# A helical minibinder against a bacterial nucleoid-associated protein

The binder covers a largely helical surface of a bacterial nucleoid-associated protein. Methionines, leucines and isoleucines from both ends of the target chain form a hydrophobic patch, bordered by glutamines and charged residues. The 83-residue binder lays two helices across it.

Target sequence: MANMFEMLKQAGQIKKQAGRFQKVLASKICEVSSPDGKISIKVNGKMELLGIDISPDLLLPENKTKLEKMLLHTWQLAQKEIEKIIQEETKNILGDFGNLPF

Starting binder: VIARLREEIRLAKLNRAINRGFARKFYRFADEQAGRDNSGEDRRALAEIRGVAEQLDRIIGLLTTVIDRYERELAAAERAAAS

Predicted structure:
Amino acid sequence: MANMFEMLKQAGQIKKQAGRFQKVLASKICEVSSPDGKISIKVNGKMELLGIDISPDLLLPENKTKLEKMLLHTWQLAQKEIEKIIQEETKNILGDFGNLPF
Amino acid sequence: VIARLREEIRLAKLNRAINRGFARKFYRFADEQAGRDNSGEDRRALAEIRGVAEQLDRIIGLLTTVIDRYERELAAAERAAAS
Repeated sequence: MANMFEMLKQAGQIKKQAGRFQKVLASKICEVSSPDGKISIKVNGKMELLGIDISPDLLLPENKTKLEKMLLHTWQLAQKEIEKIIQEETKNILGDFGNLPF
Repeated sequence: VIARLREEIRLAKLNRAINRGFARKFYRFADEQAGRDNSGEDRRALAEIRGVAEQLDRIIGLLTTVIDRYERELAAAERAAAS
């Protein structure tokens, strides 16, 4: 049965590994635009929304519904792209960690 | 495309299983020791161990979103190949 010291040591090693992975993900930034180019979304590998750019001509009241639909669509496109990046980085890190229980 | 998607899903699920294994181990240890822990130093150590498990939960969450998307893409690719 593992004691407190051994468990804390293992947790510390895993914390460093997880921290490296999350830091790499935070550094991976994806910028995706709506099909008409009027909305742009920037997201990182931790799924953090970093920025939104909206063309001023979509800020008119008559464009409210169009803006809402295009923003949602653009976010879904950004999620799709960033999920590919997450998977790619997962493969890189898994291959580097020989201290995994397998 | 299908073979590639299957391999991507397999690798993501393996990575998730590894992280889940560590998270469960750390949560179980912290929960068992909390009923017996009397020192401030031990309480801080258990909080640290639990914090690592929580960090792994966030990674597990990210992997789950990737797996869910890739499984939907695989299903779509399988349907396209069958038609």

All structures and outcomes here are computed, and nothing has been measured at the bench. Every change is in the binder, and each mutant is compared with its parent, the best design up to that point.

## F22Y and F29R

On binder helix 1, Phe22 packs against target Ile14, and Phe29 covers target Asn3, Met4 and Met7. The pair of changes is predicted to impair binding. Tyr22 adds target Gln10 and Pro101, but Arg29 holds only Met7, and binder Asp42 and Leu46 leave target Met4. More polar side chains may suit this greasy surface poorly.

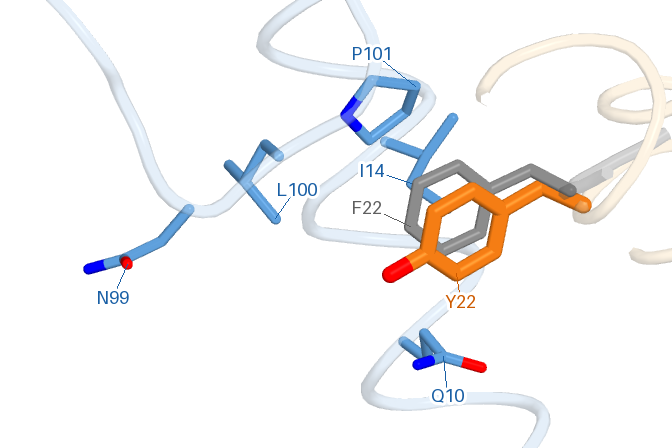
F22Y near target Gln10, Ile14 and Pro101, with the old side chain gray, the new one orange and target residues blue. Only one of the repeated predictions is pictured each time, with dashes for its possible hydrogen bonds; the text follows the consensus of the predictions, so the two can differ.

## R69A and Y70F

On binder helix 2, Arg69 lies against target Lys80 and forms a salt bridge with Glu83, while Tyr70 touches target Gln87. Predicted binding is reduced. Phe70 keeps its contact, but Ala69 scarcely reaches the target. The lost charge pair and packing may contribute, though the two changes are not separated.

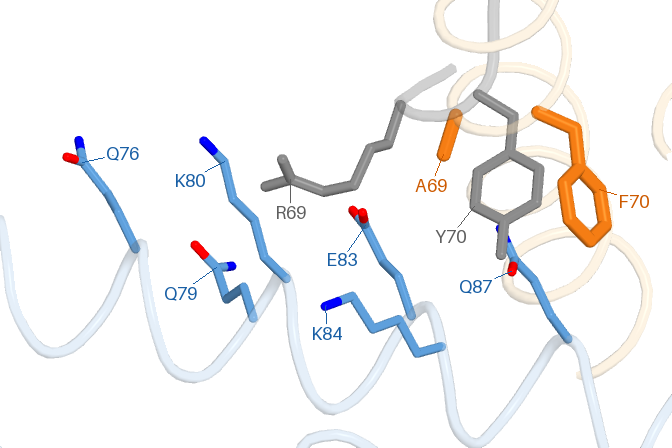
R69A and Y70F beside target Lys80, Glu83 and Gln87.

## V52P and Q55E

In binder helix 2, Val52 sits against target Ala11, Ile14 and Lys15, and Gln55 touches target Ala18 and hydrogen-bonds to Gln22. This mutant is predicted to impair binding. Pro52 lets go of Ile14, and Glu55 only grazes the target. Weakening neighboring contacts together may be the cost.

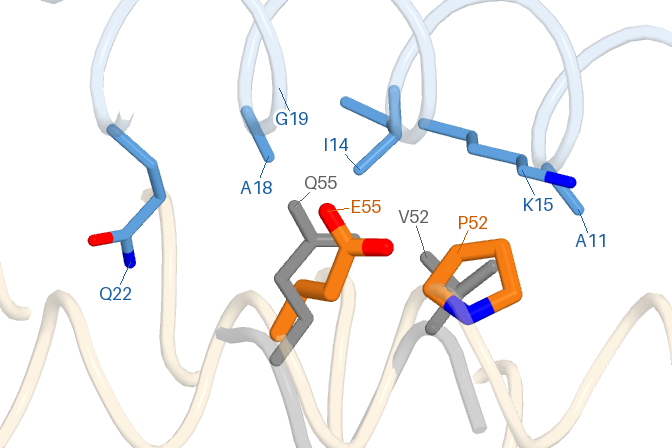
V52P and Q55E facing target Ala11, Ile14, Lys15, Ala18 and Gln22.

## N15L, Q55E and E73R

Binder Asn15, on helix 1, rests on target Thr90 and Leu94. Gln55 has its hydrogen bond to target Gln22, and Glu73, late in helix 2, brushes target Lys80. Predicted binding is improved, and this mutant becomes the parent.

Leu15 keeps the old contacts and adds target Phe21 and Ile93, replacing an amide with hydrocarbon in a hydrophobic site. Glu55 now forms a salt bridge with target Lys15, and Arg73 with target Glu83. Better packing and charge matching are both plausible, but no single change can take the credit.

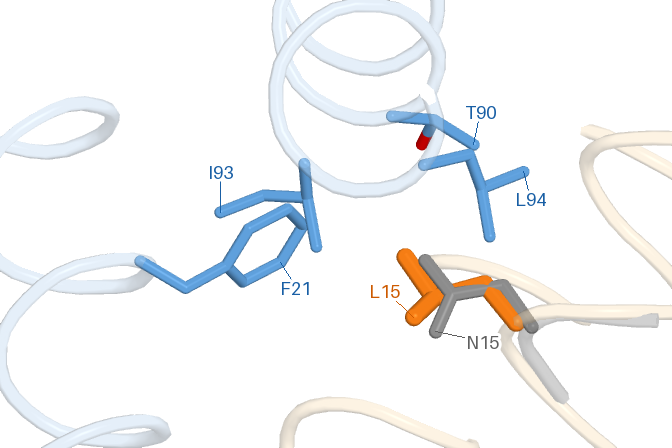
N15L among target Phe21, Thr90, Ile93 and Leu94.

## L11R and I59V

Binder Leu11, on helix 1, packs against target Lys91 and Leu94, while Ile59, on helix 2, meets target Ala18, Phe21 and Gln22. Predicted binding is essentially unchanged, so the parent stays. Arg11 brings a like charge near Lys91, but its long aliphatic stem probably preserves the packing. The smaller Val59 gives up Ala18.

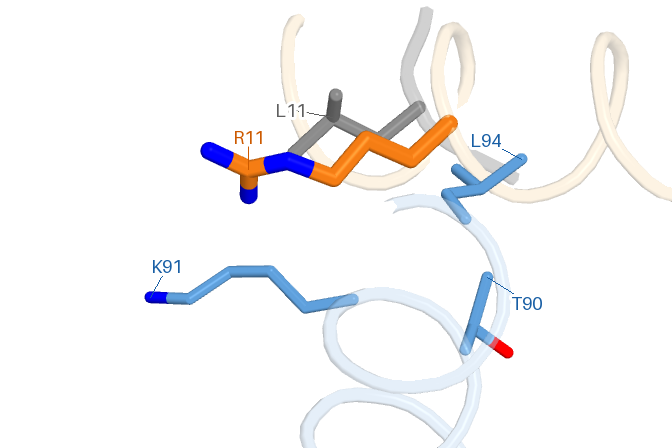
L11R next to target Thr90, Lys91 and Leu94.

## F22Q and R69I

In this parent, binder Phe22 contacts target Gln10, Ile14 and Phe102, and Arg69 lies along target Gln79 while pairing with Glu83. Together the changes are predicted to impair binding severely. Gln22 in the binder retains only Ile14, and Ile69 hardly touches Glu83. The mutant sheds aromatic packing and a salt bridge at once, so their shares are uncertain.

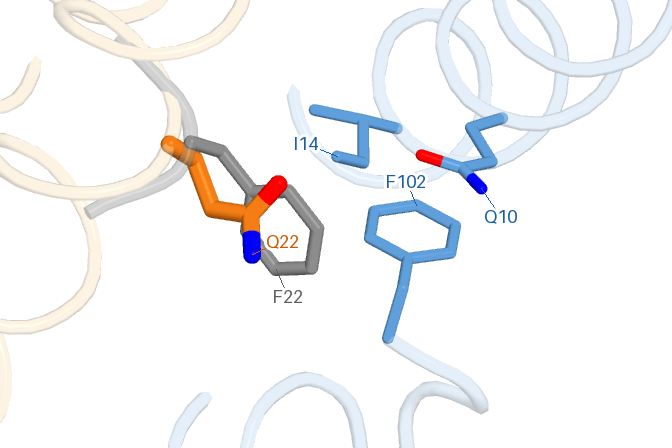
F22Q opposite target Gln10, Ile14 and Phe102.

## A12K and N19S

Both positions lie on binder helix 1, where Ala12 skims target Gln87 and Thr90 and Asn19 has no lasting contact. The changes are predicted to improve binding, and both pass into the new parent.

Lys12 is long enough to hydrogen-bond to target Gln87, while binder Glu8 loses its own hydrogen bonds there. Ser19 just brushes target Phe97. Lysine may be the better-placed partner for Gln87, but this exchange does not fully explain the gain.

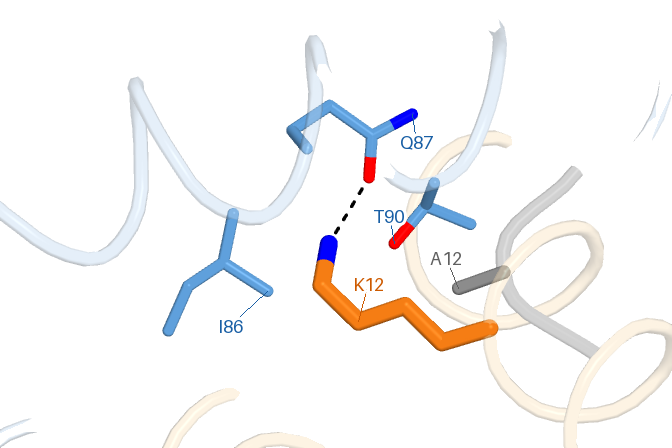
A12K near target Ile86, Gln87 and Thr90.

## I18V, F26V and I59F

On binder helix 1, Ile18 touches target Phe97, and Phe26 spans target Met7, Gln10, Ala11 and Ile14. Ile59 sits against target Ala18, Phe21 and Gln22. Predicted binding is sharply reduced.

Val18 keeps its contact, but Val26 all but leaves the target. Phe59 reaches target Ile93, while binder Leu15 loses target Phe21 and Thr90. The mutant plausibly leaves a gap at one site and crowds another.

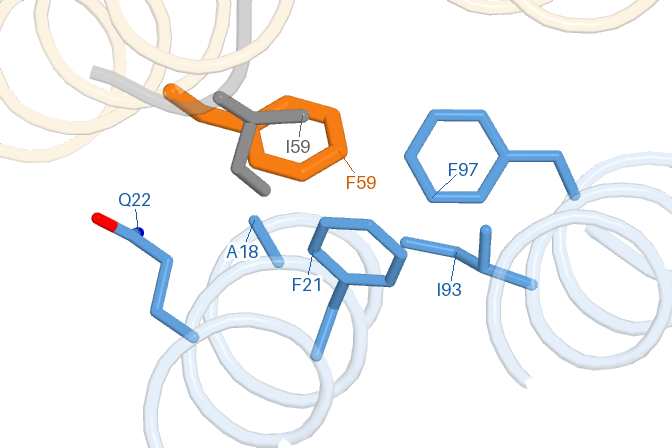
I59F among target Ala18, Phe21, Gln22, Ile93 and Phe97.

## F22H and V52Y

Binder Phe22 packs on target Ile14 and Phe102, and Val52 on target Ala11, Ile14 and Lys15. A large reduction in binding is predicted. His22 keeps both contacts and hydrogen-bonds to the Phe102 backbone. Tyr52 loses Ile14, and binder Leu15 and Ile18 switch from target Phe97 to Phe102. The polar ring at 22 or the bulk at 52 may disturb the hydrophobic packing.

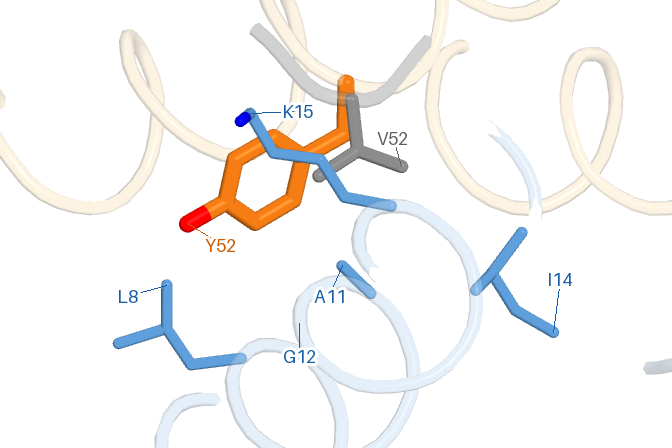
V52Y against target Leu8, Ala11, Ile14 and Lys15.

## F26Y, L46F and I59F

Binder Phe26 covers the target from Met7 to Ile14. On helix 2, Leu46 touches target Met4, and Ile59 touches target Ala18, Phe21 and Gln22. Enlarging all three is predicted to impair binding.

Tyr26 adds hydrogen bonds to target Gln10 and the Ala11 backbone, and Phe46 stays on Met4. Phe59 again reaches target Ile93, and binder Leu15 again loses target Phe21. The repetition suggests that a ring at 59 competes with Leu15 for space.

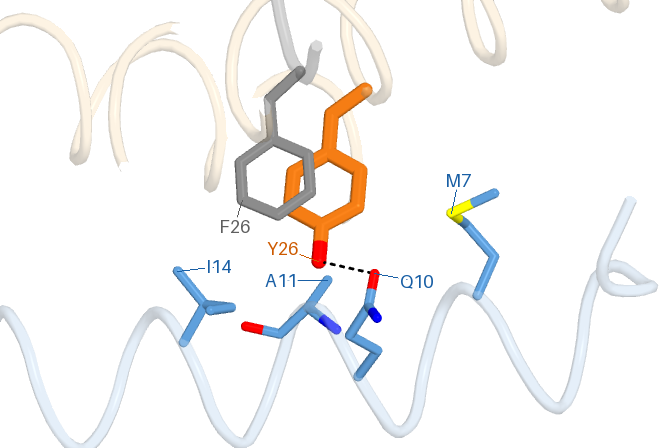
F26Y over target Met7, Gln10, Ala11 and Ile14.

## L15I and K25Y

Binder Leu15 nestles among target Phe21, Thr90, Ile93, Leu94 and Phe97. Further along helix 1, Lys25 lies on target Met7 and hydrogen-bonds to Gln10. For this mutant, predicted binding is reduced. Tyr25 reproduces the lysine's contacts, whereas Ile15 loses both phenylalanines. Isoleucine branches nearer the backbone and probably fills this site less well.

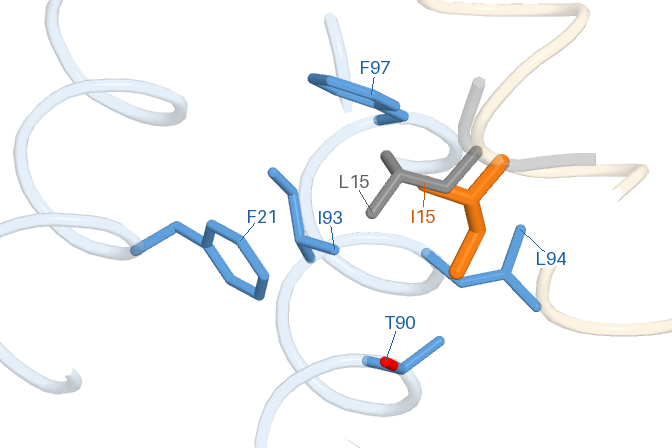
L15I surrounded by target Phe21, Thr90, Ile93, Leu94 and Phe97.

## F29H, E55Q and R58K

Binder Phe29 covers target Asn3, Met4 and Met7, Glu55 pairs with target Lys15, and Arg58, on helix 2, grazes target Gln22. The changes leave predicted binding about the same, and none is kept.

His29 holds only Met7, so the ring's wider coverage seems dispensable, and Lys58 stays marginal. Gln55 regains its hydrogen bond to target Gln22, while binder Glu48 takes over the salt bridge to Lys15, which may compensate.

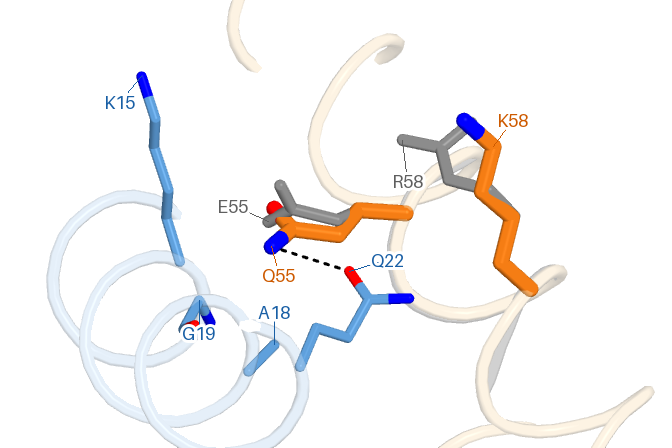
E55Q and R58K near target Lys15, Ala18 and Gln22.

## E32K, R36T and I49L

Binder Glu32, on helix 1, and Arg36, in the following loop, barely reach target Met1. Ile49, on helix 2, packs against target Met7 and Leu8. Predicted binding is effectively unchanged, and the parent is retained. Lys32 and Thr36 make no stable contact, and Leu49 meets the same two residues. The mutant seems to give up little and conserve the hydrophobic fit.

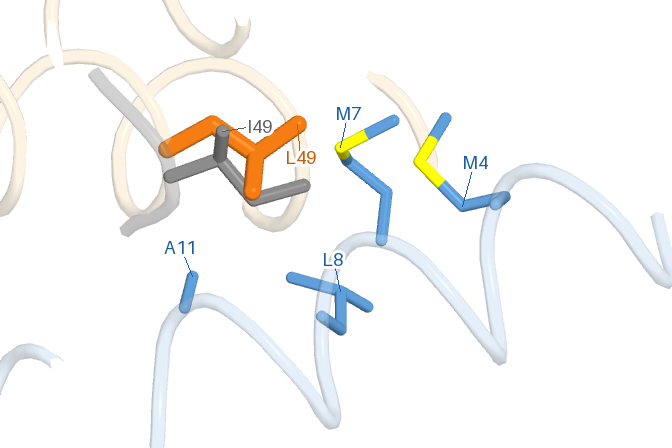
I49L beside target Met4, Met7, Leu8 and Ala11.

## L11I and L62Q

Binder Leu11 touches target Lys91 and Leu94, and Leu62, on helix 2, rests on target Ile86. Replacing both is predicted to impair binding. Ile11 loses Leu94, and Gln62 trades Ile86 for a hydrogen bond to target Gln22. That bond probably does not repay the lost hydrophobic contacts.

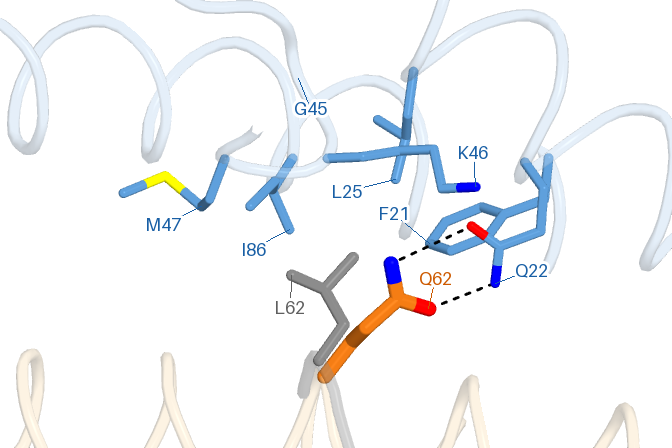
L62Q near target Phe21, Gln22, Met47 and Ile86.

## V52P and E55M

Binder Val52 contacts target Ala11, Ile14 and Lys15, and Glu55 forms a salt bridge with that lysine. Predicted binding is roughly unchanged, and the parent stands. Pro52 again loses Ile14, but Met55 packs against target Lys15 and Ala18. Although proline usually strains a helix, it is tolerated here, perhaps because position 55 stays engaged, unlike in the earlier proline mutant.

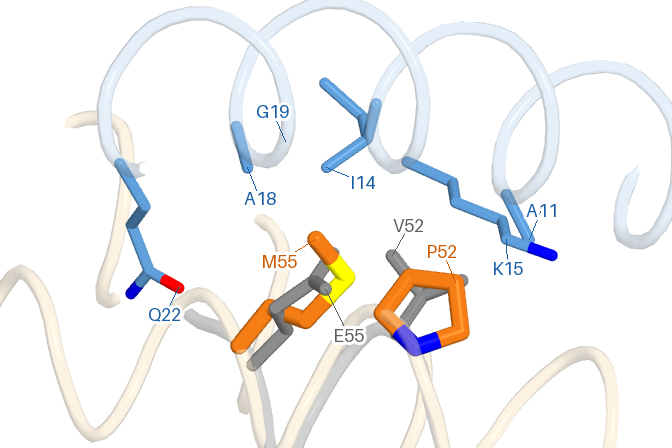
E55M and V52P facing target Ala11, Ile14, Lys15 and Ala18.

## K25H, F26L and R69Q

Binder Lys25 contacts target Met7 and Gln10, Phe26 spans the target from Met7 to Ile14, and Arg69 hydrogen-bonds to target Gln79 and pairs with Glu83. With all three replaced, predicted binding is about the same, and the changes are not carried forward.

His25 keeps the lysine's contacts, but Leu26 holds only target Ala11, and Gln69 is nearly detached. Binder Phe22 gains target Phe97 and Leu100, which may offset this, though the contacts do not really explain the tolerance. Neither the ring at 26 nor the salt bridge at 69 appears essential.

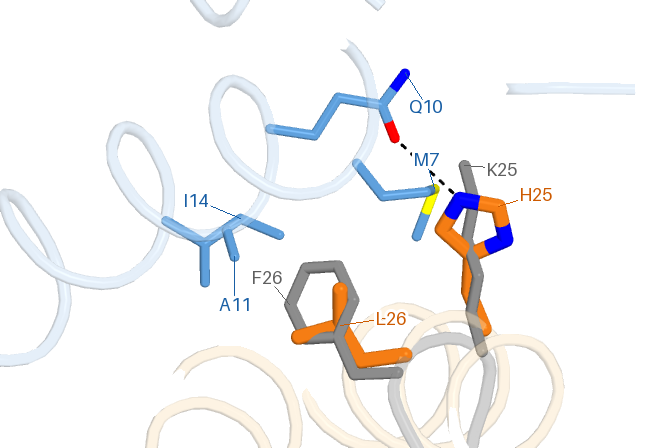
F26L and K25H over target Met7, Gln10, Ala11 and Ile14.

## The resulting design

The best design is the parent established by A12K and N19S, which also carries N15L, Q55E and E73R. Its predicted binding is greatly improved over the start, and its interface is modelled with confidence.

Final binder: VIARLREEIRLKKLLRAISRGFARKFYRFADEQAGRDNSGEDRRALAEIRGVAEELDRIIGLLTTVIDRYERRLAAAERAAAS

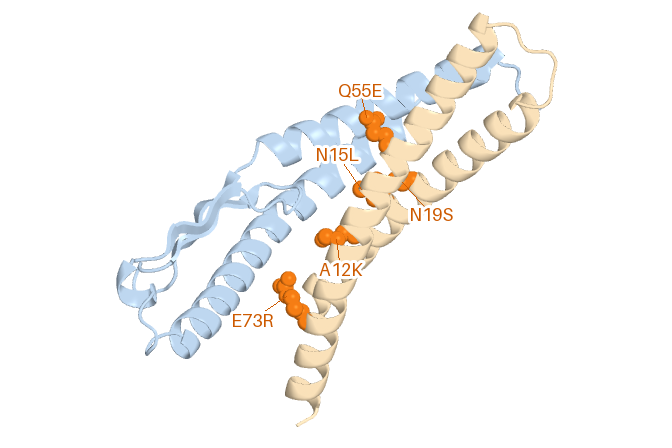
The final complex, with the target pale blue, the binder pale orange and side chains that differ from the start as orange spheres.

## What this target wants

The predictions favor a well-fitted hydrophobic center, although every inference comes from combined changes. They favor leucine at binder position 15, among target Phe21, Ile93, Leu94 and Phe97, and phenylalanine at 22, against target Ile14 and Phe102. Position 26 suits phenylalanine or leucine, and 49 and 59 suit medium aliphatic side chains. Valine at 52, leucine at 62 and a side chain at 11 that reaches target Leu94 complete the packing.

At the rim, the favored design has long polar side chains: binder Lys12 for target Gln87, Glu55 for target Lys15, and Arg69 and Arg73 for target Glu83. Position 55 also accepts glutamine or methionine, 69 accepts glutamine, and peripheral positions 32, 36 and 58 appear tolerant.

The predictions argue against more polar replacements at binder positions 22 and 62, aromatic bulk at 52 and 59, isoleucine at 11 or 15, valine at 26, and alanine or isoleucine at 69. Extra hydrogen bonds at 22, 26 and 62 all appear in mutants with reduced predicted binding, so they are a poor reason to disturb the packing.